# A Nanobody on Protein Sidekick-1-like: Which Side Chains Suit the Surface?

## The surface and the starting binder

The surface in question is a patch of strands and loops on Protein sidekick-1-like, from Boreoeutheria; the sequence used here may be a single domain of it. The binder laid across it is a nanobody. Everything below, structures and outcomes alike, is computed from predicted complexes and not measured, so whether any of these designs really binds is unknown.

Target sequence: MGALLQRRSEVHVAYMGNFKDTDQRKMVSQGQAAVLNLLPLASCPRPQVTWFREGHKIIPSNRIAITLENQLVILAATAGDAGAYYVQAVNERNGENRTSPPLHLSVAREFLGSPRGPESRTGPI

Starting binder sequence: DVQLQESGGGLVQAGGSLRLSCAASGSVSSFYIMGWWRQAPGKEREFVARIERGGGTALADSVKGRFTISIDSAENTLALQMNRLKPEDTAVYYCFAVDYRQYWGQGTQVTVSS

Predicted starting complex, target first:
């Protein structure tokens, strides 16, 4: 009887569920952060996630961060940030992948006419 | 609601150093991102540095190698160490934090004399 093993057998099955087909819309004021959350997705192991906008892979930058929780954060949003955002999730263990339904981000300009002190502090724009 | 309070600004000669701190009323571990922006008189604001939950950082090219951003979880503060300061670093520095919303501090003035 070999030592085989150790108990890795408890988790040797990889799996990936499906994204819910959800129509997502988010509006933020210009100069505010847009925080886009990953839709729930069952996966063992946790998936590798890539964010896309309008078919183009999103590369982190000074204004664009991707958190360890796989959230896309757009700092100081501008009208040019509006559009459709989605993820591709890949289970690296078995090669399964899923593409999320899009989230439609809108960026409103009304906050540029700031009323006073704590007006969300559009920041020093 | 989250409140951010900057401190540590002031007047310093070129080549000097300053350390800015930002105290948060909420736990710093609850934010996905914290960081600093600055605005010089008559100019648009610009990104300075951010730190992400988990330790990842980004700095503007104009400050790389001179500024360091960090979080002190025990003191519940964000810090910006600014070394080799230049007159071009003169600005109001704003702390920010992001969870599901973006929060800003009131700003602290940094003035670098030549």

Residues are numbered sequentially along each chain, so the nanobody numbers do not follow an antibody scheme.

The target patch is mixed. Small and greasy side chains (A33, V35, I64, A65, V73, L75, A76) form much of it, with polar ones (Q32, N37, N62, Q71) among them and a negative charge at E69. Loop backbone at A33, S61 and N62 is also open to hydrogen bonding.

In the starting model, three binder loops and some framework meet this patch. From CDR1, Y32 lies against T67 and Q71 and hydrogen-bonds to Q71, while I33 sits on V73. From CDR2, R50 hydrogen-bonds to the backbone of S61 and N62 and rests on A65, and R53 forms a salt bridge with E69. From CDR3, F96 covers L75, and V98 and Q102 both meet A33, with Q102 also hydrogen-bonding to its backbone. Framework residues W37 and F47 contact A76 and N62.

Each variant below is compared with the running best, which at first is the starting binder.

## I33M

Q: I'm worried I33M might wreck binding. Should I be?

A: Yes, binding is predicted to worsen. I33, in CDR1, packs against the target's V73. With M33 in its place, the model no longer gives a trustworthy placement, so no new contact can be read from it. Both side chains are hydrophobic, so greasiness alone does not decide the matter; the longer, more flexible methionine may simply fit less well. The running best keeps I33.

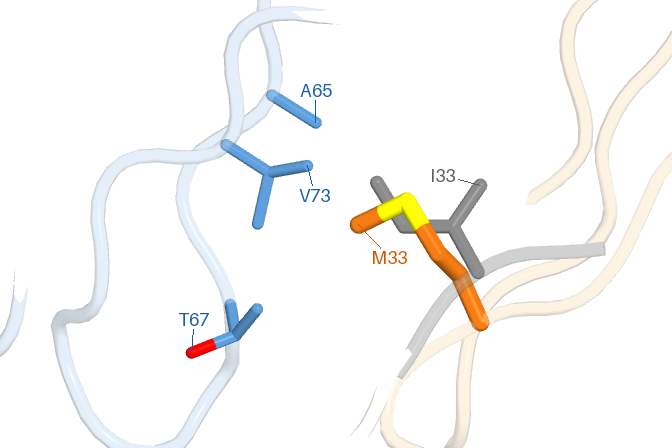
Close-up of I33M near target residues A65, T67 and V73, with the old side chain in gray, the new one in orange and the target's residues in blue. Throughout, dashed lines are the polar contacts of just the one model drawn; a bond that most other predictions lack is treated as absent in the text.

## I33F

Q: Were the binder to carry I33F, how would it fare against the target relative to the running best?

A: Likely much worse. The isoleucine contact with the target's V73 is again the one at stake, and the model with F33 offers no reliable arrangement to replace it. Phenylalanine is hydrophobic too, but its ring is bulkier, and a likely reading is that this site has little room for it. I33 stays.

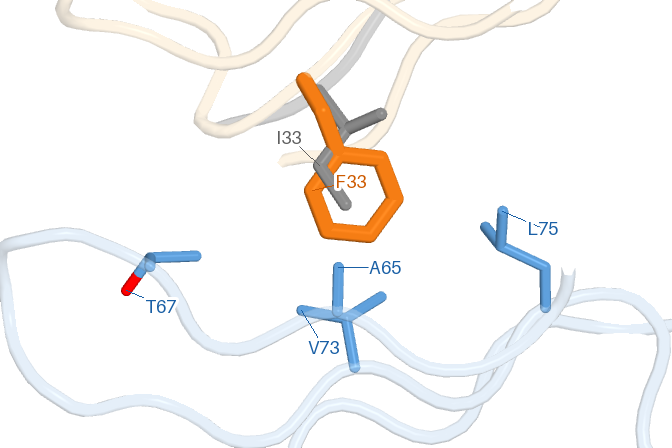
Close-up of I33F, laid onto the earlier design's pose, near target residues A65, T67, V73 and L75.

## Y32R

Q: Suppose Y32R were introduced into the binder. What would happen to its binding?

A: Probably little change at all, by the model's estimate. Y32, the CDR1 neighbor of I33, packs on the target's T67 and Q71 and hydrogen-bonds to Q71. R32 keeps the hydrogen bond but loses the packing. Elsewhere, the binder's Q102 gains a contact with the target's Q32. Arginine is long and polar, which suits a glutamine partner, and that may offset the lost aromatic surface. With no predicted gain, the substitution is not carried forward.

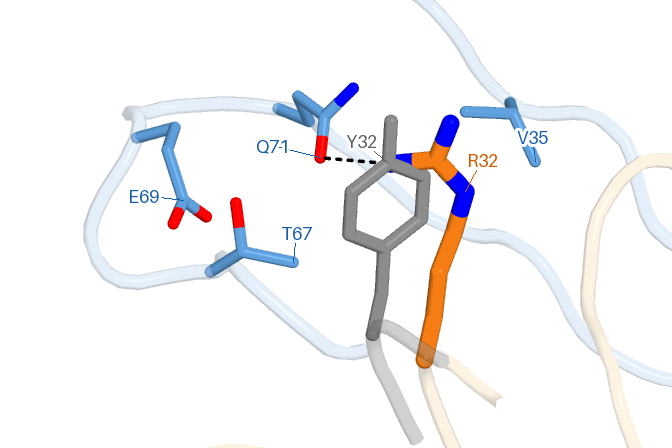
Close-up of Y32R near target residues V35, T67, E69 and Q71.

## R50S

Q: Characterise the effect of R50S on binding to the target.

A: Strongly unfavourable: binding is predicted to suffer badly. R50, in CDR2, does two jobs in the running best. Its side chain hydrogen-bonds to the backbone of the target's S61 and N62, and it also lies against A65. With S50 the predicted interface loses its definition. Serine is polar but short and uncharged, so it probably cannot span the distance that arginine covers. R50 remains.

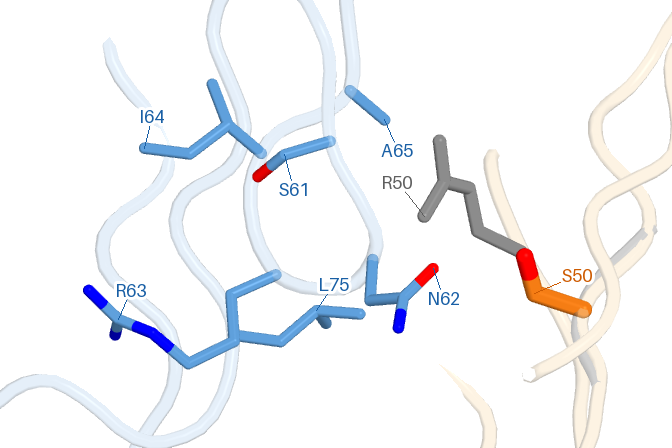
Close-up of R50S, laid onto the earlier design's pose, near target residues S61, N62, R63, I64, A65 and L75.

## V98I

Q: Thinking about V98I for the binder. Worth it?

A: Probably not; binding is predicted to fall steeply. V98 is a CDR3 residue that packs on the target's A33. Isoleucine is the most conservative of swaps, just one carbon larger and equally greasy, yet the model loses confidence in how the two proteins meet. One inference is that the space here is tight enough for even that small addition to matter. V98 is retained.

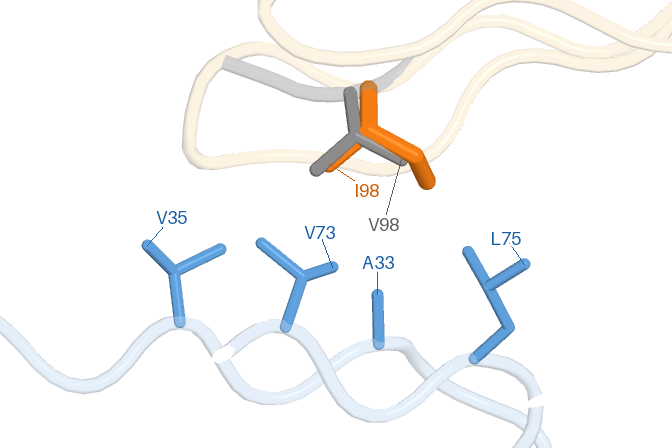
Close-up of V98I near target residues A33, V35, V73 and L75.

## Y100Q

Q: What happens to binding in the Y100Q variant?

A: It likely goes up. Y100, in CDR3, makes only marginal contact with the target's V35 and N37. Q100 is just as light in its touch, though it reaches Q71 as well. These contacts are too slight to explain the gain fully; a plausible contribution is that a polar amide suits the polar side chains of N37 and Q71 better than a large ring does. Y100Q is carried forward, and the running best now has Q100.

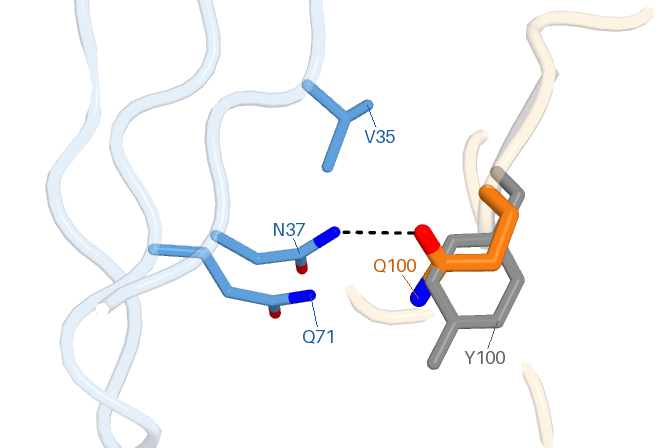
Close-up of Y100Q near target residues V35, N37 and Q71.

## I33F, now alongside Q100

Q: I'm worried I33F might wreck binding in the new running best. Should I be?

A: Yes, binding is predicted to worsen greatly, as it did in the starting binder. I33 still packs on the target's V73, and F33 still leaves the model without a dependable interface. The change at position 100 does not rescue it, which fits the idea that the aromatic ring is too bulky here. I33 stays.

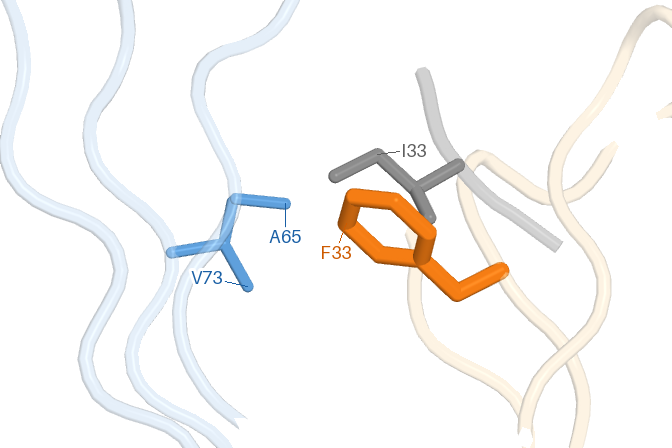
Close-up of I33F near target residues A65 and V73.

## F96Y

Q: Were the binder to carry F96Y, how would it fare against the target relative to the running best?

A: Likely far worse. F96, in CDR3, packs on the target's L75, a purely hydrophobic partner. Tyrosine keeps the ring and adds one hydroxyl, and with it the predicted arrangement becomes unreliable. The probable difficulty is that polar group, set against a greasy leucine. F96 is kept.

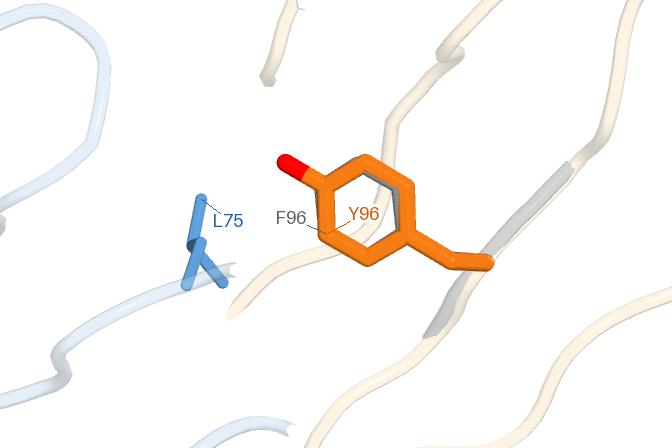
Close-up of F96Y, laid onto the earlier design's pose, near target residue L75.

## Q102L

Q: Suppose Q102L were introduced into the binder. What would happen to its binding?

A: It would probably weaken a great deal. Q102, late in CDR3, packs on the target's A33 and its side chain hydrogen-bonds to the A33 backbone. Leucine is similar in bulk but cannot hydrogen-bond through its side chain, and the model with L102 finds no convincing interface. Losing that polar link is the likeliest reason. Q102 stays for now.

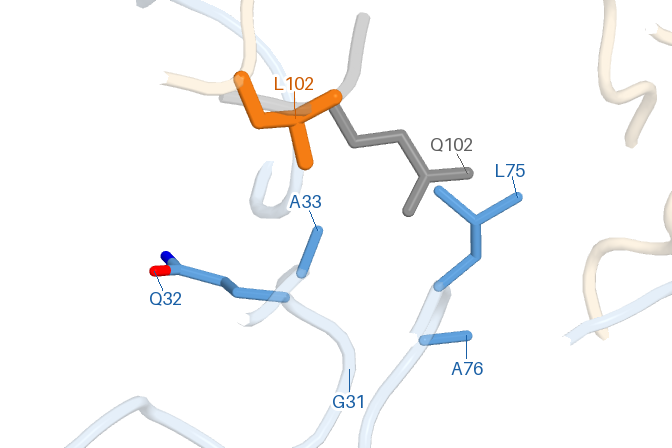
Close-up of Q102L near target residues G31, Q32, A33, L75 and A76.

## Q102D

Q: Characterise the effect of Q102D on binding to the target.

A: Strongly favourable: binding is predicted to improve by a wide margin. D102 keeps both the hydrogen bond to the backbone of the target's A33 and the packing on that residue, and adds contact with Q32. The binder also shifts as a whole, and its W104 now packs on the target's P118. Aspartate is shorter than glutamine and negatively charged, and either trait could be helping; the shift makes it hard to say how much each contributes. The running best now carries Q100 and D102.

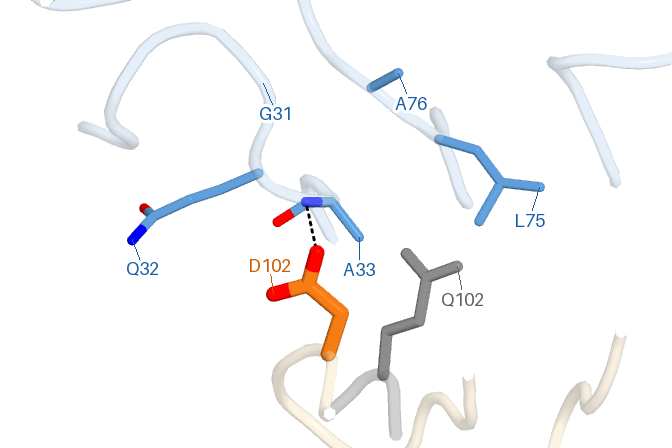
Close-up of Q102D near target residues G31, Q32, A33, L75 and A76.

## I33L

Q: Thinking about I33L for the binder. Worth it?

A: Not for binding; no real change is expected. L33 packs on the target's V73 just as I33 does. Around it, Y32 gains a hydrogen bond to Q71, while Y94 and W104 lose their contacts with P118. Leucine is the same size as isoleucine and just as hydrophobic, which probably explains why it is tolerated. The running best keeps I33.

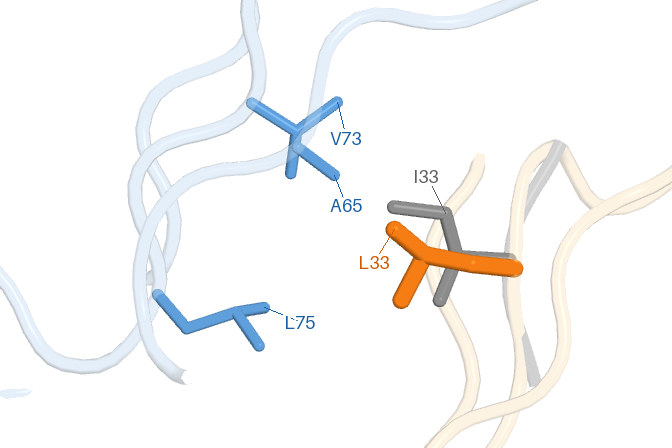
Close-up of I33L near target residues A65, V73 and L75.

## A58T

Q: What happens to binding in the A58T variant?

A: It likely stays put. A58, in CDR2, only grazes the target's N62. T58 grazes S61 as well, while Y32 gives up its packing on T67. Threonine is small and uncharged, so it presumably sits at this margin without disturbing much, and without earning much either. A58 is kept for now.

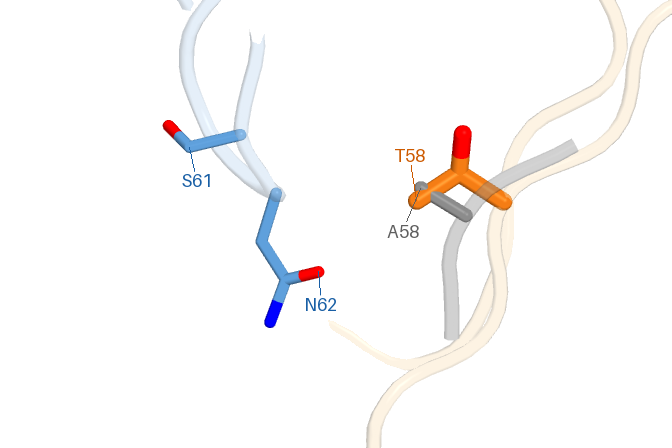
Close-up of A58T near target residues S61 and N62.

## R50Q

Q: I'm worried R50Q might wreck binding. Should I be?

A: Yes, a severe loss is predicted. In the current running best, R50 hydrogen-bonds to the backbone of the target's S61, N62 and I64 and packs on A65. Glutamine can still hydrogen-bond, but it is shorter and carries no charge, and the model with Q50 does not hold a clear interface. Together with the R50S result, this suggests that polarity is not enough and that arginine's length, charge or both are needed. R50 stays.

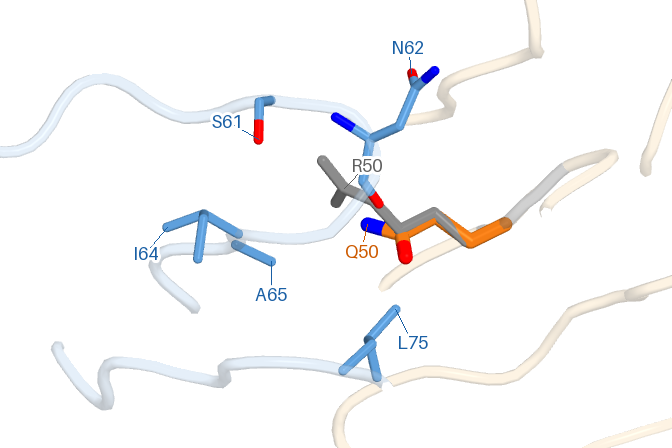
Close-up of R50Q, laid onto the earlier design's pose, near target residues S61, N62, I64, A65 and L75.

## D102Y

Q: Were the binder to carry D102Y, how would it fare against the target relative to the running best?

A: Likely much worse. D102 contacts the target's Q32 and A33 and hydrogen-bonds to the A33 backbone. Y102 replaces a small, charged side chain with a large aromatic one, and no settled interface emerges from the prediction. Size is the likely obstacle, with the lost charge a possible second. D102 remains.

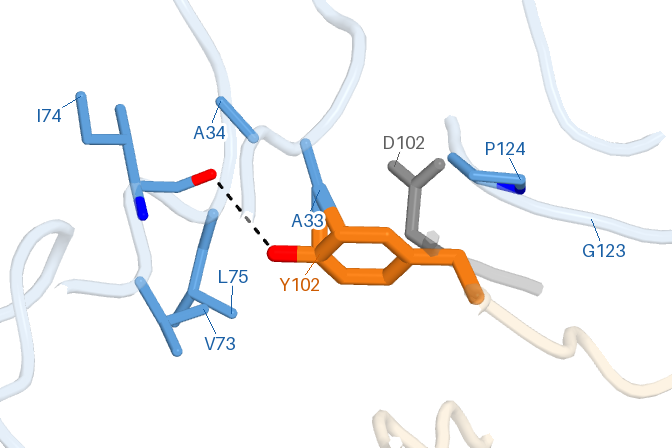
Close-up of D102Y near target residues A33, A34, V73, I74, L75, G123 and P124.

## A58V

Q: Suppose A58V were introduced into the binder. What would happen to its binding?

A: It would likely improve. The contacts do not show why: V58 brushes the target's N62 no more firmly than A58 does, and the packing of Y32 on T67 and of Y94 on P118 disappears. Valine has nearly the shape of threonine, which brought no gain here, so its greasier character may be what counts, but that is only an inference. The substitution is adopted, giving a running best with V58, Q100 and D102.

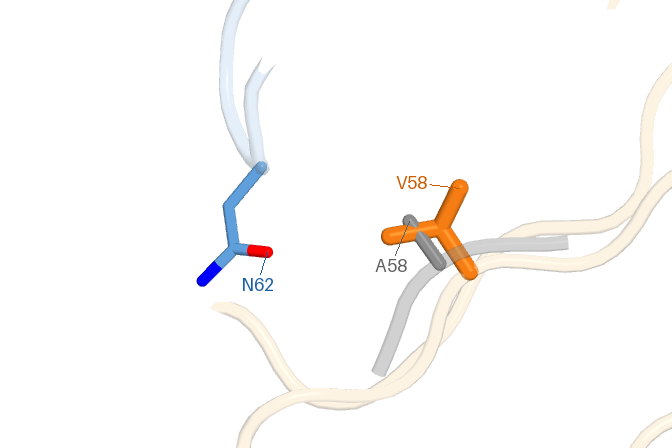
Close-up of A58V near target residue N62.

## V58E

Q: Characterise the effect of V58E on binding to the target.

A: Strongly unfavourable: binding is predicted to drop sharply. Again the contacts say little, since E58 touches the target's S61 and N62 as lightly as V58 touches N62. What does change is the character of the side chain, from greasy and neutral to longer and negatively charged, and the charge is the likelier culprit. V58 is retained.

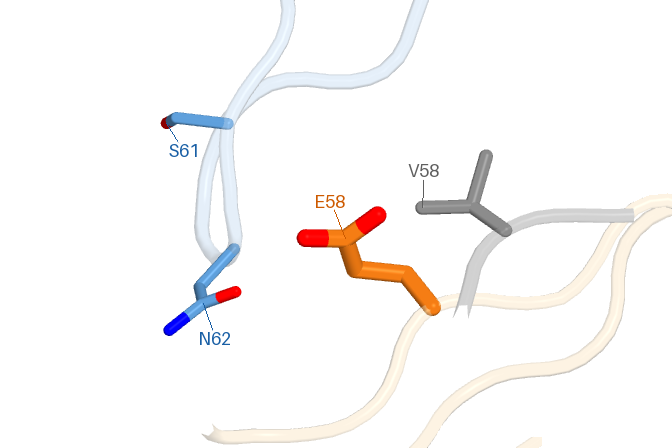
Close-up of V58E near target residues S61 and N62.

## D102T

Q: Thinking about D102T for the binder. Worth it?

A: Probably not; a large fall in binding is predicted. Threonine is small and can hydrogen-bond, yet the model with T102 fails to reproduce a firm version of the contacts D102 makes with the target's Q32 and A33. Hydrogen-bonding ability by itself therefore seems insufficient, and the missing negative charge may be the reason. D102 stays.

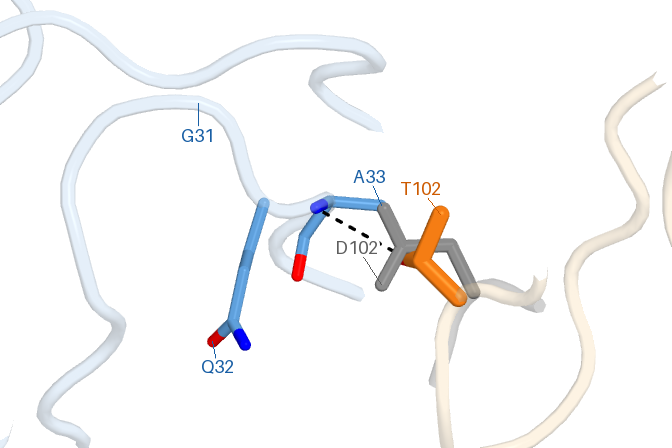
Close-up of D102T near target residues G31, Q32 and A33.

## F96M

Q: What happens to binding in the F96M variant?

A: It likely stays about where it is. M96 packs on the target's L75 as F96 does, and the binder's framework W37 joins it there. Methionine has no ring but is hydrophobic and of useful size, which seems to be enough for a leucine partner. With no predicted advantage, F96 is kept.

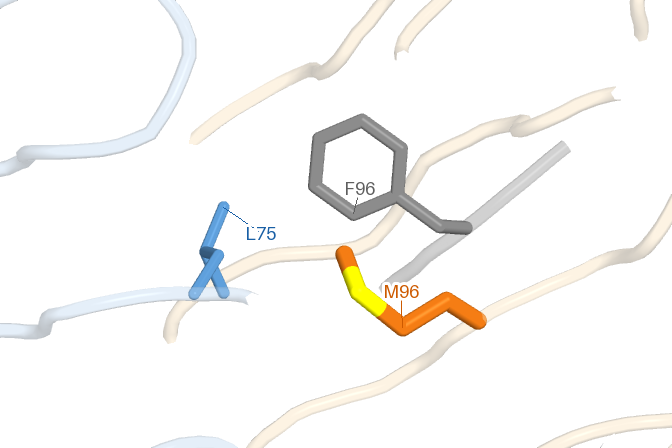
Close-up of F96M near target residue L75.

## The overall best

The best design overall is the starting binder with A58V/Y100Q/Q102D. It is predicted to bind far better than the start, and its modelled interface is a confident one. Q100 now hydrogen-bonds to the target's N37, framework R45 does so to the backbone of G31, and the contacts of R50, R53, F96 and D102 described above are all present.

Final binder sequence: DVQLQESGGGLVQAGGSLRLSCAASGSVSSFYIMGWWRQAPGKEREFVARIERGGGTVLADSVKGRFTISIDSAENTLALQMNRLKPEDTAVYYCFAVDQRDYWGQGTQVTVSS

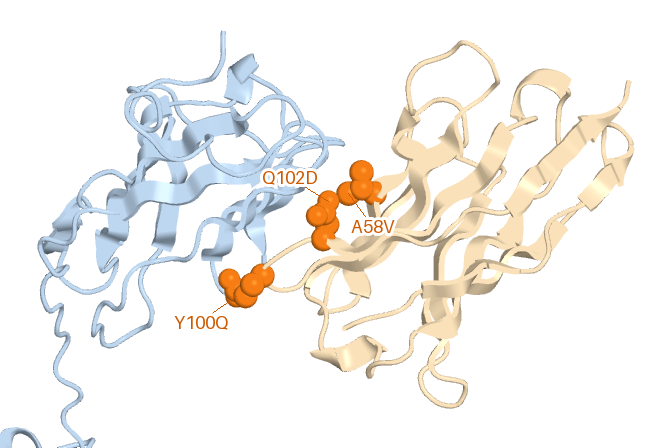
The whole final complex, with the target in pale blue, the binder in pale orange and the side chains that differ from the start shown as orange spheres.

## What this target wants from a binder

The predictions favor a greasy center held in place by a few exacting polar contacts. Facing V73, position 33 wants a branched aliphatic side chain: isoleucine and leucine are modelled as equals, while methionine and especially phenylalanine do worse. Facing L75, position 96 wants a hydrophobic side chain without a hydroxyl, and phenylalanine or methionine will serve. Position 98 is best left as valine, since even isoleucine is predicted to be costly.

Position 50 calls for arginine, to reach the loop backbone around S61 and N62; neither serine nor glutamine stands in for it. Position 102, beside A33, favors aspartate most. Glutamine is workable, but leucine, tyrosine and threonine are each predicted to fail, so neither bulk nor a hydrogen-bonding group is enough.

At the edges the demands are looser. Position 100 does better with glutamine than tyrosine, near N37 and Q71. Position 58 favors valine, accepts alanine or threonine, and should not carry glutamate. Position 32 tolerates tyrosine or arginine, though arginine was tried only in the starting binder. The salt bridge from R53 to E69 looks worth keeping, but no variant tests it.

The broader lesson is that similar side chains are not interchangeable here. One added carbon or hydroxyl, or one lost charge, can go with a large predicted loss, so each position is best judged by its own neighbors on the target.